# Reading an antibody interface, swap by swap

The target is an acetyltransferase from the Rhizobium/Agrobacterium group, possibly one domain of it: MFQAFDSRGGQPLGPEEFSMVQSLIRDYCRERMVDPSGGEAKEAARELLTWFQIGVTDQHRLRELLNSRN

The starting binder is an antibody Fv: VH: QVQLVQSGAEVKKPGASVKVSCKASGYTFTDSIMNWMRQAPGQGLEWMGWIFPFIGLTKYADKFQGRVTFTLDTSISTAYMELSRLRSDDTAVYYCARIDGDGNFALDYWGQGTLVTVSS VL: DVVMTQSPLSLPVTLGQPASISCRSSQSLLDRKGNYYLHWYLQKPGQSPQLLIYKVSNRFSGVPDRFSGSGSGTDFTLKISRVEAEDVGVYYCMQYVELRVTFGQGTKLEIK

This is the structural model for those sequences.
Amino acid sequence: MFQAFDSRGGQPLGPEEFSMVQSLIRDYCRERMVDPSGGEAKEAARELLTWFQIGVTDQHRLRELLNSRN
Amino acid sequence: QVQLVQSGAEVKKPGASVKVSCKASGYTFTDSIMNWMRQAPGQGLEWMGWIFPFIGLTKYADKFQGRVTFTLDTSISTAYMELSRLRSDDTAVYYCARIDGDGNFALDYWGQGTLVTVSS
Amino acid sequence: DVVMTQSPLSLPVTLGQPASISCRSSQSLLDRKGNYYLHWYLQKPGQSPQLLIYKVSNRFSGVPDRFSGSGSGTDFTLKISRVEAEDVGVYYCMQYVELRVTFGQGTKLEIK
Repeated sequence: MFQAFDSRGGQPLGPEEFSMVQSLIRDYCRERMVDPSGGEAKEAARELLTWFQIGVTDQHRLRELLNSRN
Repeated sequence: QVQLVQSGAEVKKPGASVKVSCKASGYTFTDSIMNWMRQAPGQGLEWMGWIFPFIGLTKYADKFQGRVTFTLDTSISTAYMELSRLRSDDTAVYYCARIDGDGNFALDYWGQGTLVTVSS
Repeated sequence: DVVMTQSPLSLPVTLGQPASISCRSSQSLLDRKGNYYLHWYLQKPGQSPQLLIYKVSNRFSGVPDRFSGSGSGTDFTLKISRVEAEDVGVYYCMQYVELRVTFGQGTKLEIK
């Protein structure tokens, strides 16, 4: 079970930020031909949320980080 | 066309657990956050938390942290809410409701509600 | 946490007359992108809540145009231009900022 980060202890995750994260994951899966329901997509989503929580909130930067991982 | 159908009423004793189901149809289940609310008799709406079915991501309201668990069965488009260590003030109607598919983050469709009665 | 305070809590209205419901938040609901995720719901007697207004001022599908919403910052209003019998119920405002939900206490609208 994966639980959302507490916004009071990290970067706030509001509707716009959630939508951005979803968009990044969909682009990632499409560009790499990854099954969006599969384990790789879920792990990528978890990593993305972790970077967001530690302060990387720019969409372009998050896309670069996501694309540079295996 | 969107429909959320919840399981039937429950009567429980204090200390027990209850598991309420919410079956979704008419949309892609994994695309929308599912929220859970409750309403005690004569009282207002109280948010319990949400689950995002895509990755199983959950958020619990502070009041329910440690007593509530949200789970899924995506093969039948169903969300579950389990509340443990029940007490009489948990008597309420429990609702599921989804986030709209248009990015407005509004609860556009609600289940019919499930009455849970906790009595000695 | 964001506290949502509604007024009045009880609203008796003469049929055909206007009604106004206030919702005030303990902090600004303006998000970083300039949006307000502030919504209004009606719970008719014996029913589940139903969405009326989303994002301050947008009517949900099938909601009559006698319902309107407005506001900004911490201060939001739902108006009914001419109350009809089917408008009876409890009205809730709801905020969904930072993916945390709080509801106002509810405003019970009754025909007097």

HC and LC mark the binder's heavy and light chains, and residues without a chain label belong to the target. Numbering is sequential along each chain, with no antibody scheme applied.

The site spans the target's N-terminal loop and adjoining helices. HC CDR-H2 lies along F2 to A4 and reaches Q22, I25 and P36. Both chains gather around P15 and F18, while LC CDR-L1 faces the acidic E16 and E17.

All structures and outcomes here are computed from models of the interface, not measured. Each candidate is built on the best design so far, called the reference, and compared with it.

## HC F52→L and HC F105→W

What happens if one phenylalanine shrinks and another grows?

Result: The candidate ranks lower. HC L52 still touches F18 and Q22, and HC W105 adds hydrogen bonds to S19 and the P15 backbone, but LC L99 loses G14 and P15. Leucine may cover this surface less well than a ring.

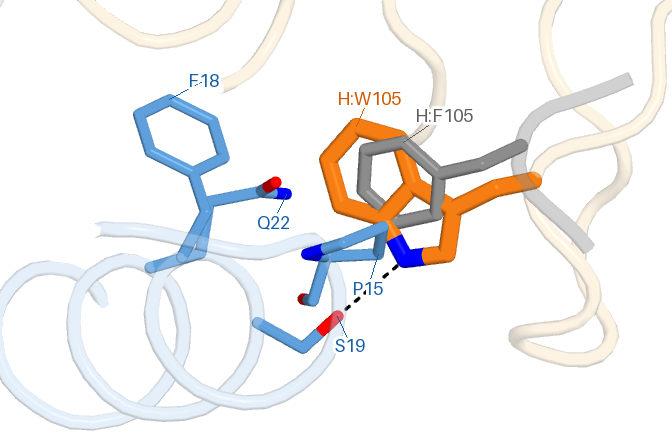
HC F105→W near P15, F18, S19 and Q22, with the old side chain gray, the new one orange and target residues blue. The close-ups each come from a single predicted structure, whose polar contacts are dashed; the discussion ignores those that don't recur across predictions.

## LC R32→Y and LC R100→A

How does the binder fare with uncharged residues replacing these arginines?

Result: The pair is predicted to be strongly deleterious. The binder cannot be placed reliably, so its new contacts are unknown. In the reference, LC R32 forms a salt bridge with E17 and LC R100 with D6; either loss could matter.

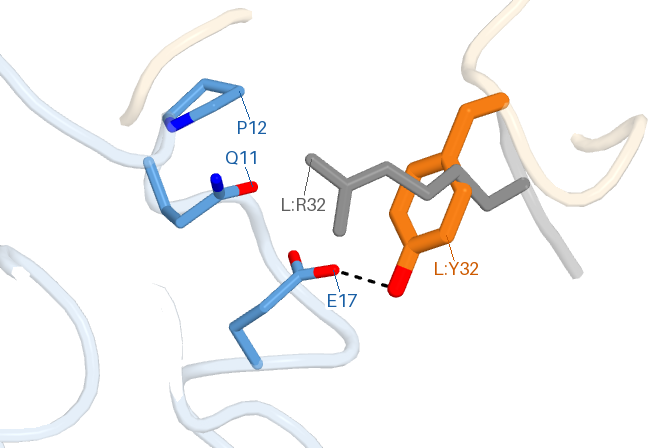
LC R32→Y beside Q11, P12 and E17.

## HC F105→W

What does tryptophan do by itself?

Result: It is predicted to be roughly neutral. The indole keeps P15 and F18 and hydrogen-bonds to S19, a gain perhaps offset by LC L99 losing G14 and P15. This points to HC F52→L as the first candidate's likely liability.

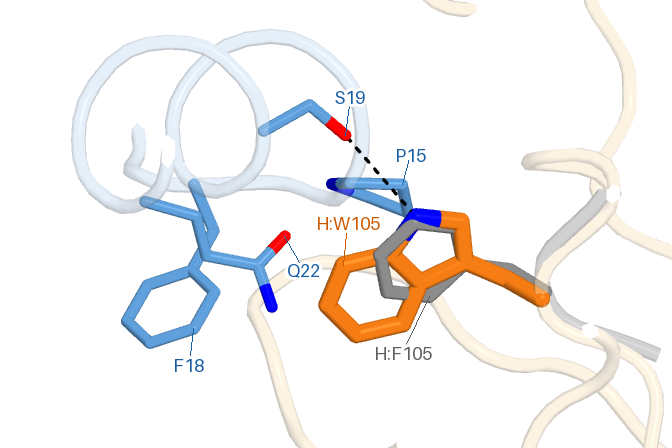
HC F105→W with P15, F18, S19 and Q22.

## HC F105→Y and LC R32→I

What about a hydroxyl near F18 and a branched hydrocarbon near E17?

Result: This candidate ranks far lower, and its placement is uncertain. Isoleucine cannot keep the E17 salt bridge, and tyrosine may fit poorly against P15 and F18, but the effects cannot be separated.

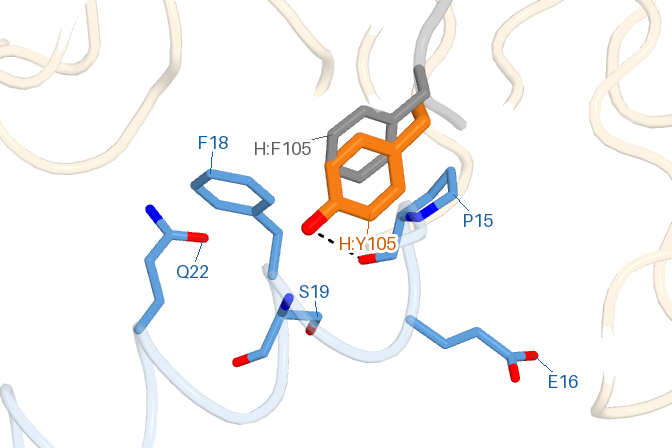
HC F105→Y among P15, E16, F18, S19 and Q22.

## LC Y37→L

How does leucine compare with this tyrosine?

Result: A much weaker binder is expected, with no dependable model of the complex. LC Y37 rests against P15 and E16 and hydrogen-bonds to the latter. Leucine removes both ring and hydroxyl, leaving open which matters more.

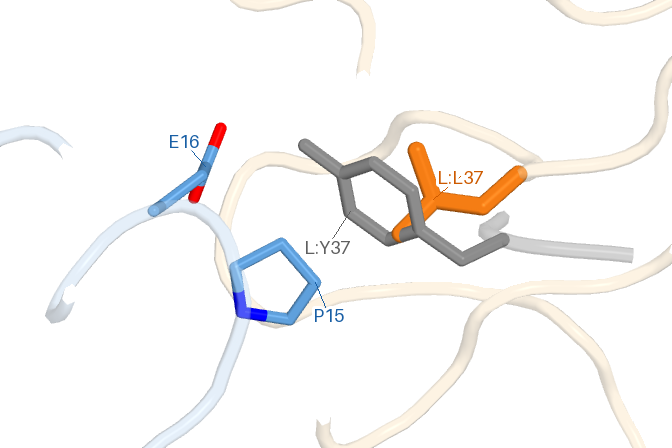
LC Y37→L next to P15 and E16.

## LC L99→R and LC R100→K

What follows from more positive charge in CDR-L3?

Result: The swaps are predicted to destabilize the complex greatly, and no clear binding mode emerges. LC L99 normally nestles against L13, G14, P15 and F18, a mostly nonpolar patch where burying a charge is probably costly. Lysine may also reach D6 and S7 differently from arginine.

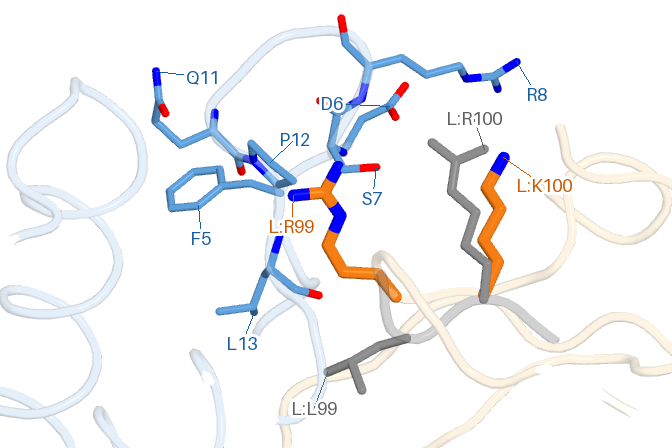
LC L99→R and LC R100→K laid onto the earlier pose, near D6, S7, R8 and L13.

## LC D31→I and LC L99→F

How do larger hydrophobic residues fare at these positions?

Result: The design ranks far lower and cannot be positioned with confidence. Isoleucine removes an acid close to E16, but puts hydrocarbon beside that charge. Phenylalanine may crowd the patch that LC L99 fills. Either could be responsible.

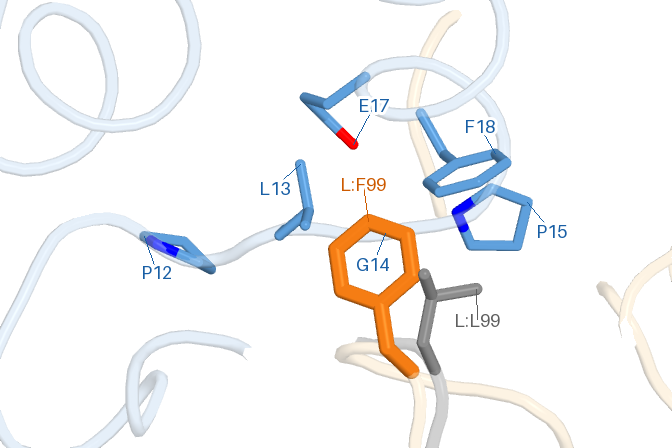
LC L99→F laid onto the earlier pose, near L13, G14, P15 and F18.

## HC F52→Y

What does adding a hydroxyl to this ring do?

Result: The swap is predicted to be beneficial, and this candidate becomes the reference. HC Y52 keeps the packing against F18 and Q22 and adds a hydrogen bond to Q22. Elsewhere, HC F54 gains C29 and HC L72 gains M1. Tyrosine seems suited to a spot where nonpolar and polar surfaces meet.

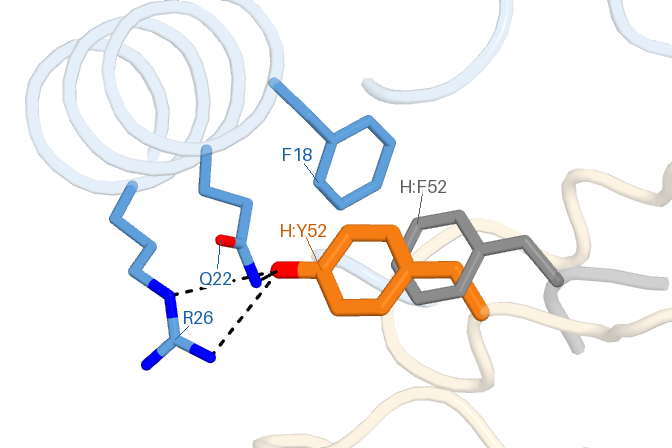
HC F52→Y with F18, Q22 and R26.

## HC F54→Y and HC G56→A

What if CDR-H2 gains another hydroxyl and a methyl group?

Result: The pair ranks higher, and both swaps join the reference. HC Y54 covers I25, R26, C29 and P36, as phenylalanine does. HC A56 touches M1, whereas glycine makes a backbone hydrogen bond with F2. The added packing may help, though neither swap is tested alone.

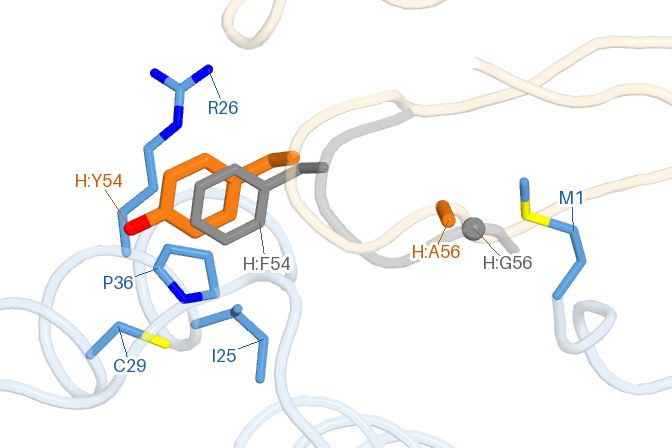
HC F54→Y and HC G56→A with M1, I25, R26, C29 and P36.

## HC F105→W and LC D31→S

How does tryptophan fare alongside a serine in CDR-L1?

Result: Together they are predicted to stabilize the complex, and both are carried forward. LC S31 replaces a like-charge encounter with E16 by a hydrogen bond, while HC W105 again reaches S19. LC K33 gains a backbone hydrogen bond to E16, and LC D1 a salt bridge with R8, although LC R100 now sits near that positive charge too.

Since tryptophan alone is about neutral in the starting design, relief of repulsion at E16 is a plausible explanation, but the serine is never isolated.

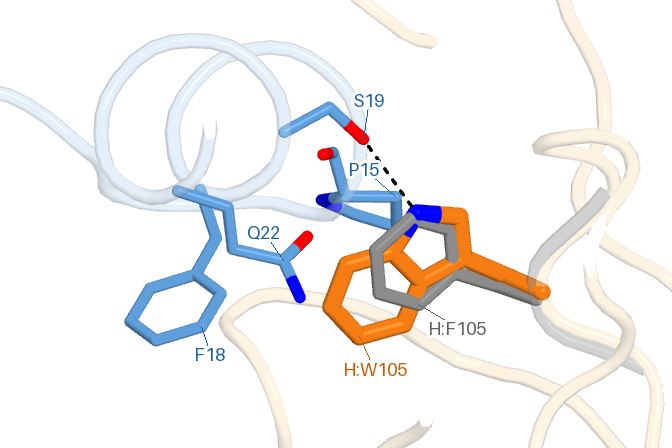
HC F105→W facing P15, F18, S19 and Q22.

## LC R32→S and LC L99→S

What happens with serine at both of these positions?

Result: The candidate is expected to be a weaker binder. LC S32 trades the E17 salt bridge for a hydrogen bond to E16. LC S99 bonds to the L13 backbone but gives up G14 and F18. Heavy-chain contacts shift too, breaking the bridge from HC D31 to R26. The new hydrogen bonds apparently fail to repay these losses.

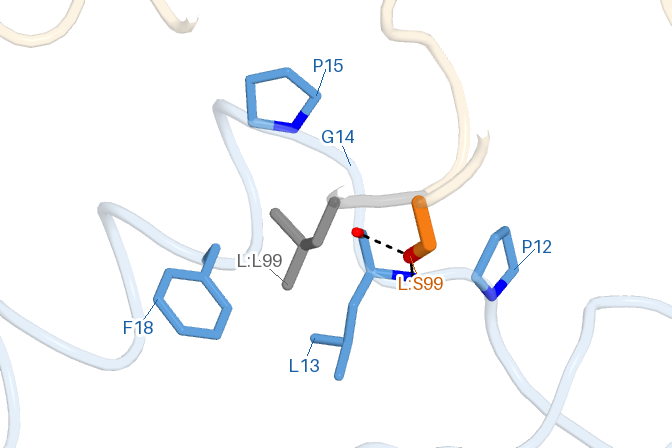
LC L99→S beside P12, L13, G14, P15 and F18.

## HC W105→P and LC N35→P

How do these loops respond to proline?

Result: The prediction is deleterious. HC P105 retains P15 but loses F18 and S19. LC P35 only grazes E16, which loses its hydrogen bonds from LC N35 and LC K33. Proline's short ring and constrained backbone probably serve these contacts poorly.

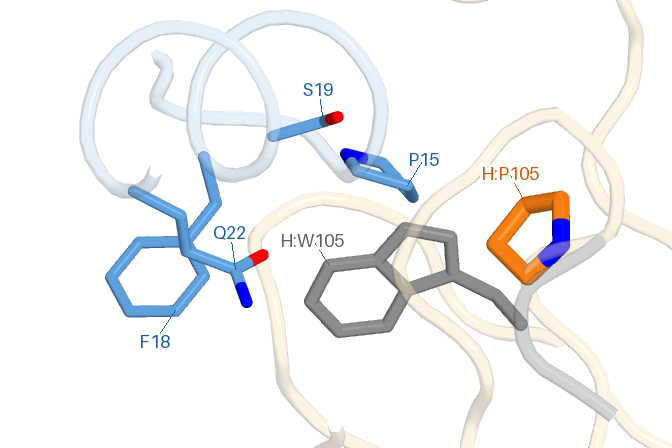
HC W105→P near P15, F18, S19 and Q22.

## LC Y37→F and LC R100→E

What comes of removing a hydroxyl and reversing a charge?

Result: The pair ranks about level, and the reference stays. LC F37 still lies against P15 and E16, without the hydrogen bond. LC E100 makes no lasting contact, and the salt bridges to D6 and R8 disappear. Set beside LC Y37→L, this suggests that the ring matters more than its hydroxyl. Those bridges also appear dispensable.

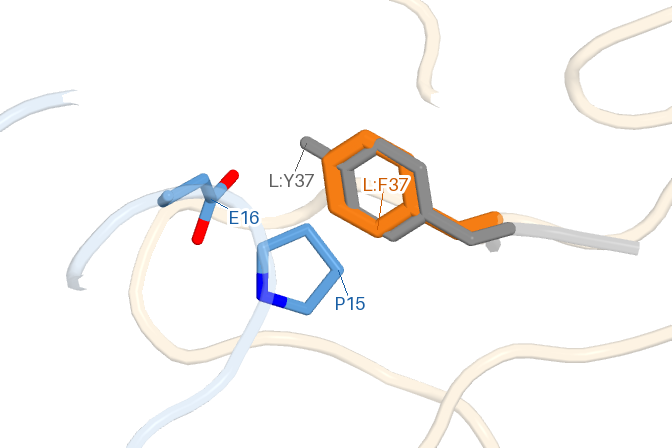
LC Y37→F against P15 and E16.

## LC E98→R

What does a charge reversal do here?

Result: It is predicted to be about neutral and is not kept. LC E98 only brushes the loop around S7 and P12, while arginine hydrogen-bonds to the S7 backbone. A peripheral bond may be worth little because water offers a similar one.

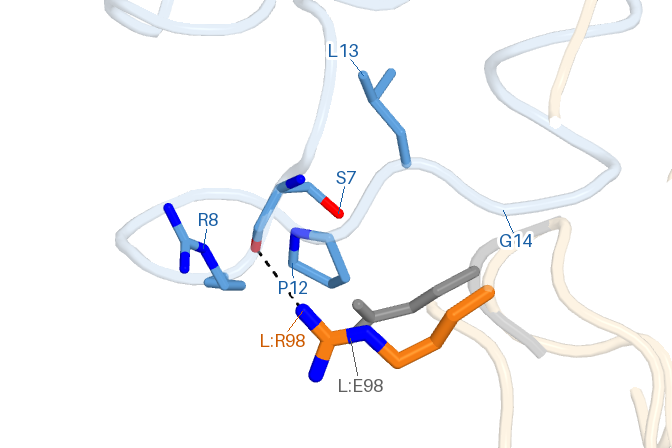
LC E98→R with S7, R8, P12, L13 and G14.

## LC S31→Y and LC E98→D

How does a larger side chain combine with a shorter acid?

Result: The combination is predicted to destabilize the complex. LC Y31 spreads over P12 and G14 through E17, hydrogen-bonding to E17 instead of E16, and LC D98 bonds to the L13 backbone. Meanwhile HC Y54 loses C29, HC L57 loses Q3 and LC D1 loses R8. The local gains may come at the price of shifting the whole binder.

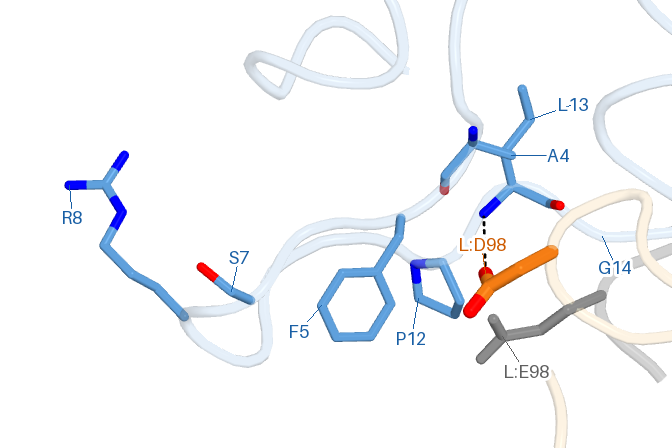
LC E98→D near S7, R8, P12, L13 and G14.

## HC D31→E and HC T58→N

What about a longer acid, with an amide replacing threonine?

Result: Predicted binding is about the same, so the reference stands. HC E31 loses the R26 salt bridge and merely skims Q22. HC N58 preserves the backbone hydrogen bonds with F2 and A4, which need no particular side chain and may explain the tolerance.

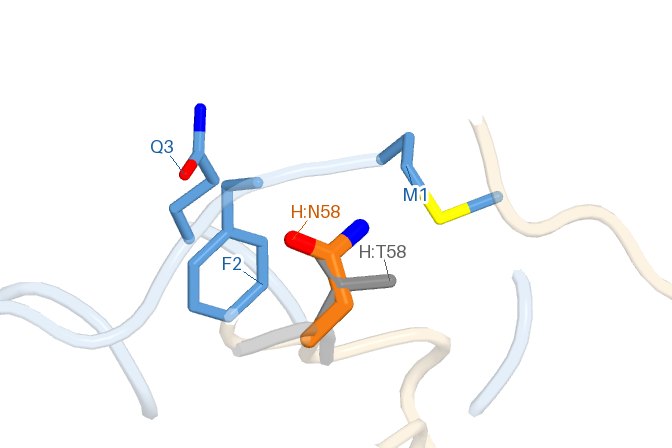
HC T58→N alongside M1, F2 and Q3.

## HC Y52→L and HC W105→F

What happens when both of these neighbors of F18 shrink?

Result: The candidate ranks lower. HC L52 still meets F18 and Q22, but HC F105 holds only P15, losing F18 and S19. Both candidates with HC L52 fall behind, which suggests a preference for a ring there.

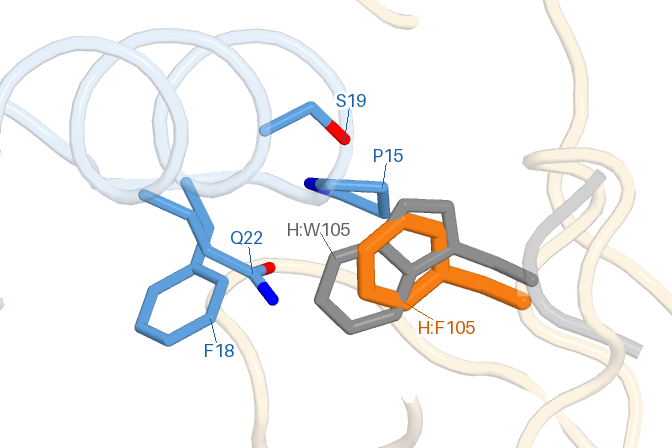
HC W105→F with P15, F18, S19 and Q22.

## The final design

The best design carries HC F52→Y, HC F54→Y, HC G56→A, HC F105→W and LC D31→S. It ranks far higher than the start, and its interface is predicted with confidence.

Final sequences: VH: QVQLVQSGAEVKKPGASVKVSCKASGYTFTDSIMNWMRQAPGQGLEWMGWIYPYIALTKYADKFQGRVTFTLDTSISTAYMELSRLRSDDTAVYYCARIDGDGNWALDYWGQGTLVTVSS VL: DVVMTQSPLSLPVTLGQPASISCRSSQSLLSRKGNYYLHWYLQKPGQSPQLLIYKVSNRFSGVPDRFSGSGSGTDFTLKISRVEAEDVGVYYCMQYVELRVTFGQGTKLEIK

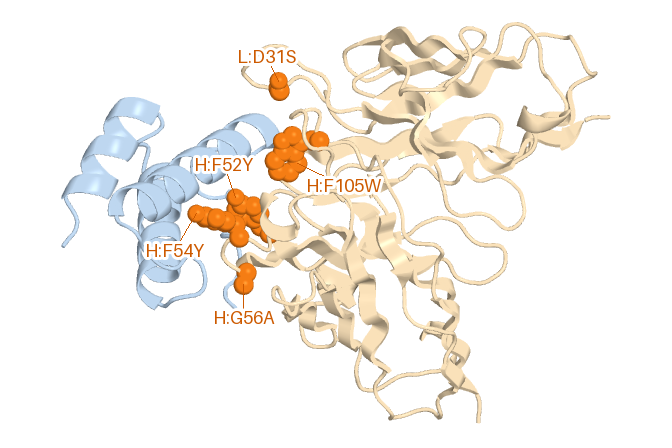
The whole final complex, with the target pale blue, the binder pale orange and side chains that differ from the start as orange spheres.

## What this target wants

The predictions favor a nonpolar core around P15 and F18, with aromatic rings at HC 52, HC 105 and LC 37 and leucine at LC 99. Tyrosine is preferred at HC 52, although its hydrogen bond to Q22 is absent from the final model. Along CDR-H2, the favored design pairs the HC 58 backbone with F2 and A4, sets HC A56 against M1 and lays HC Y54 over I25, R26, C29 and P36.

Near E16 and E17, the models favor a small, neutral hydrogen-bond donor at LC 31, with LC R32 and LC N35 retained, though this evidence comes from paired swaps. Salt bridges to D6, R8 and R26 appear more negotiable.

The changes to avoid, by these predictions, are leucine in place of the core rings, charged, polar or bulkier residues at LC 99, bulk at LC 31, and the paired prolines at HC 105 and LC 35. An extra hydrogen bond is no guarantee of a higher rank, especially when core packing is lost.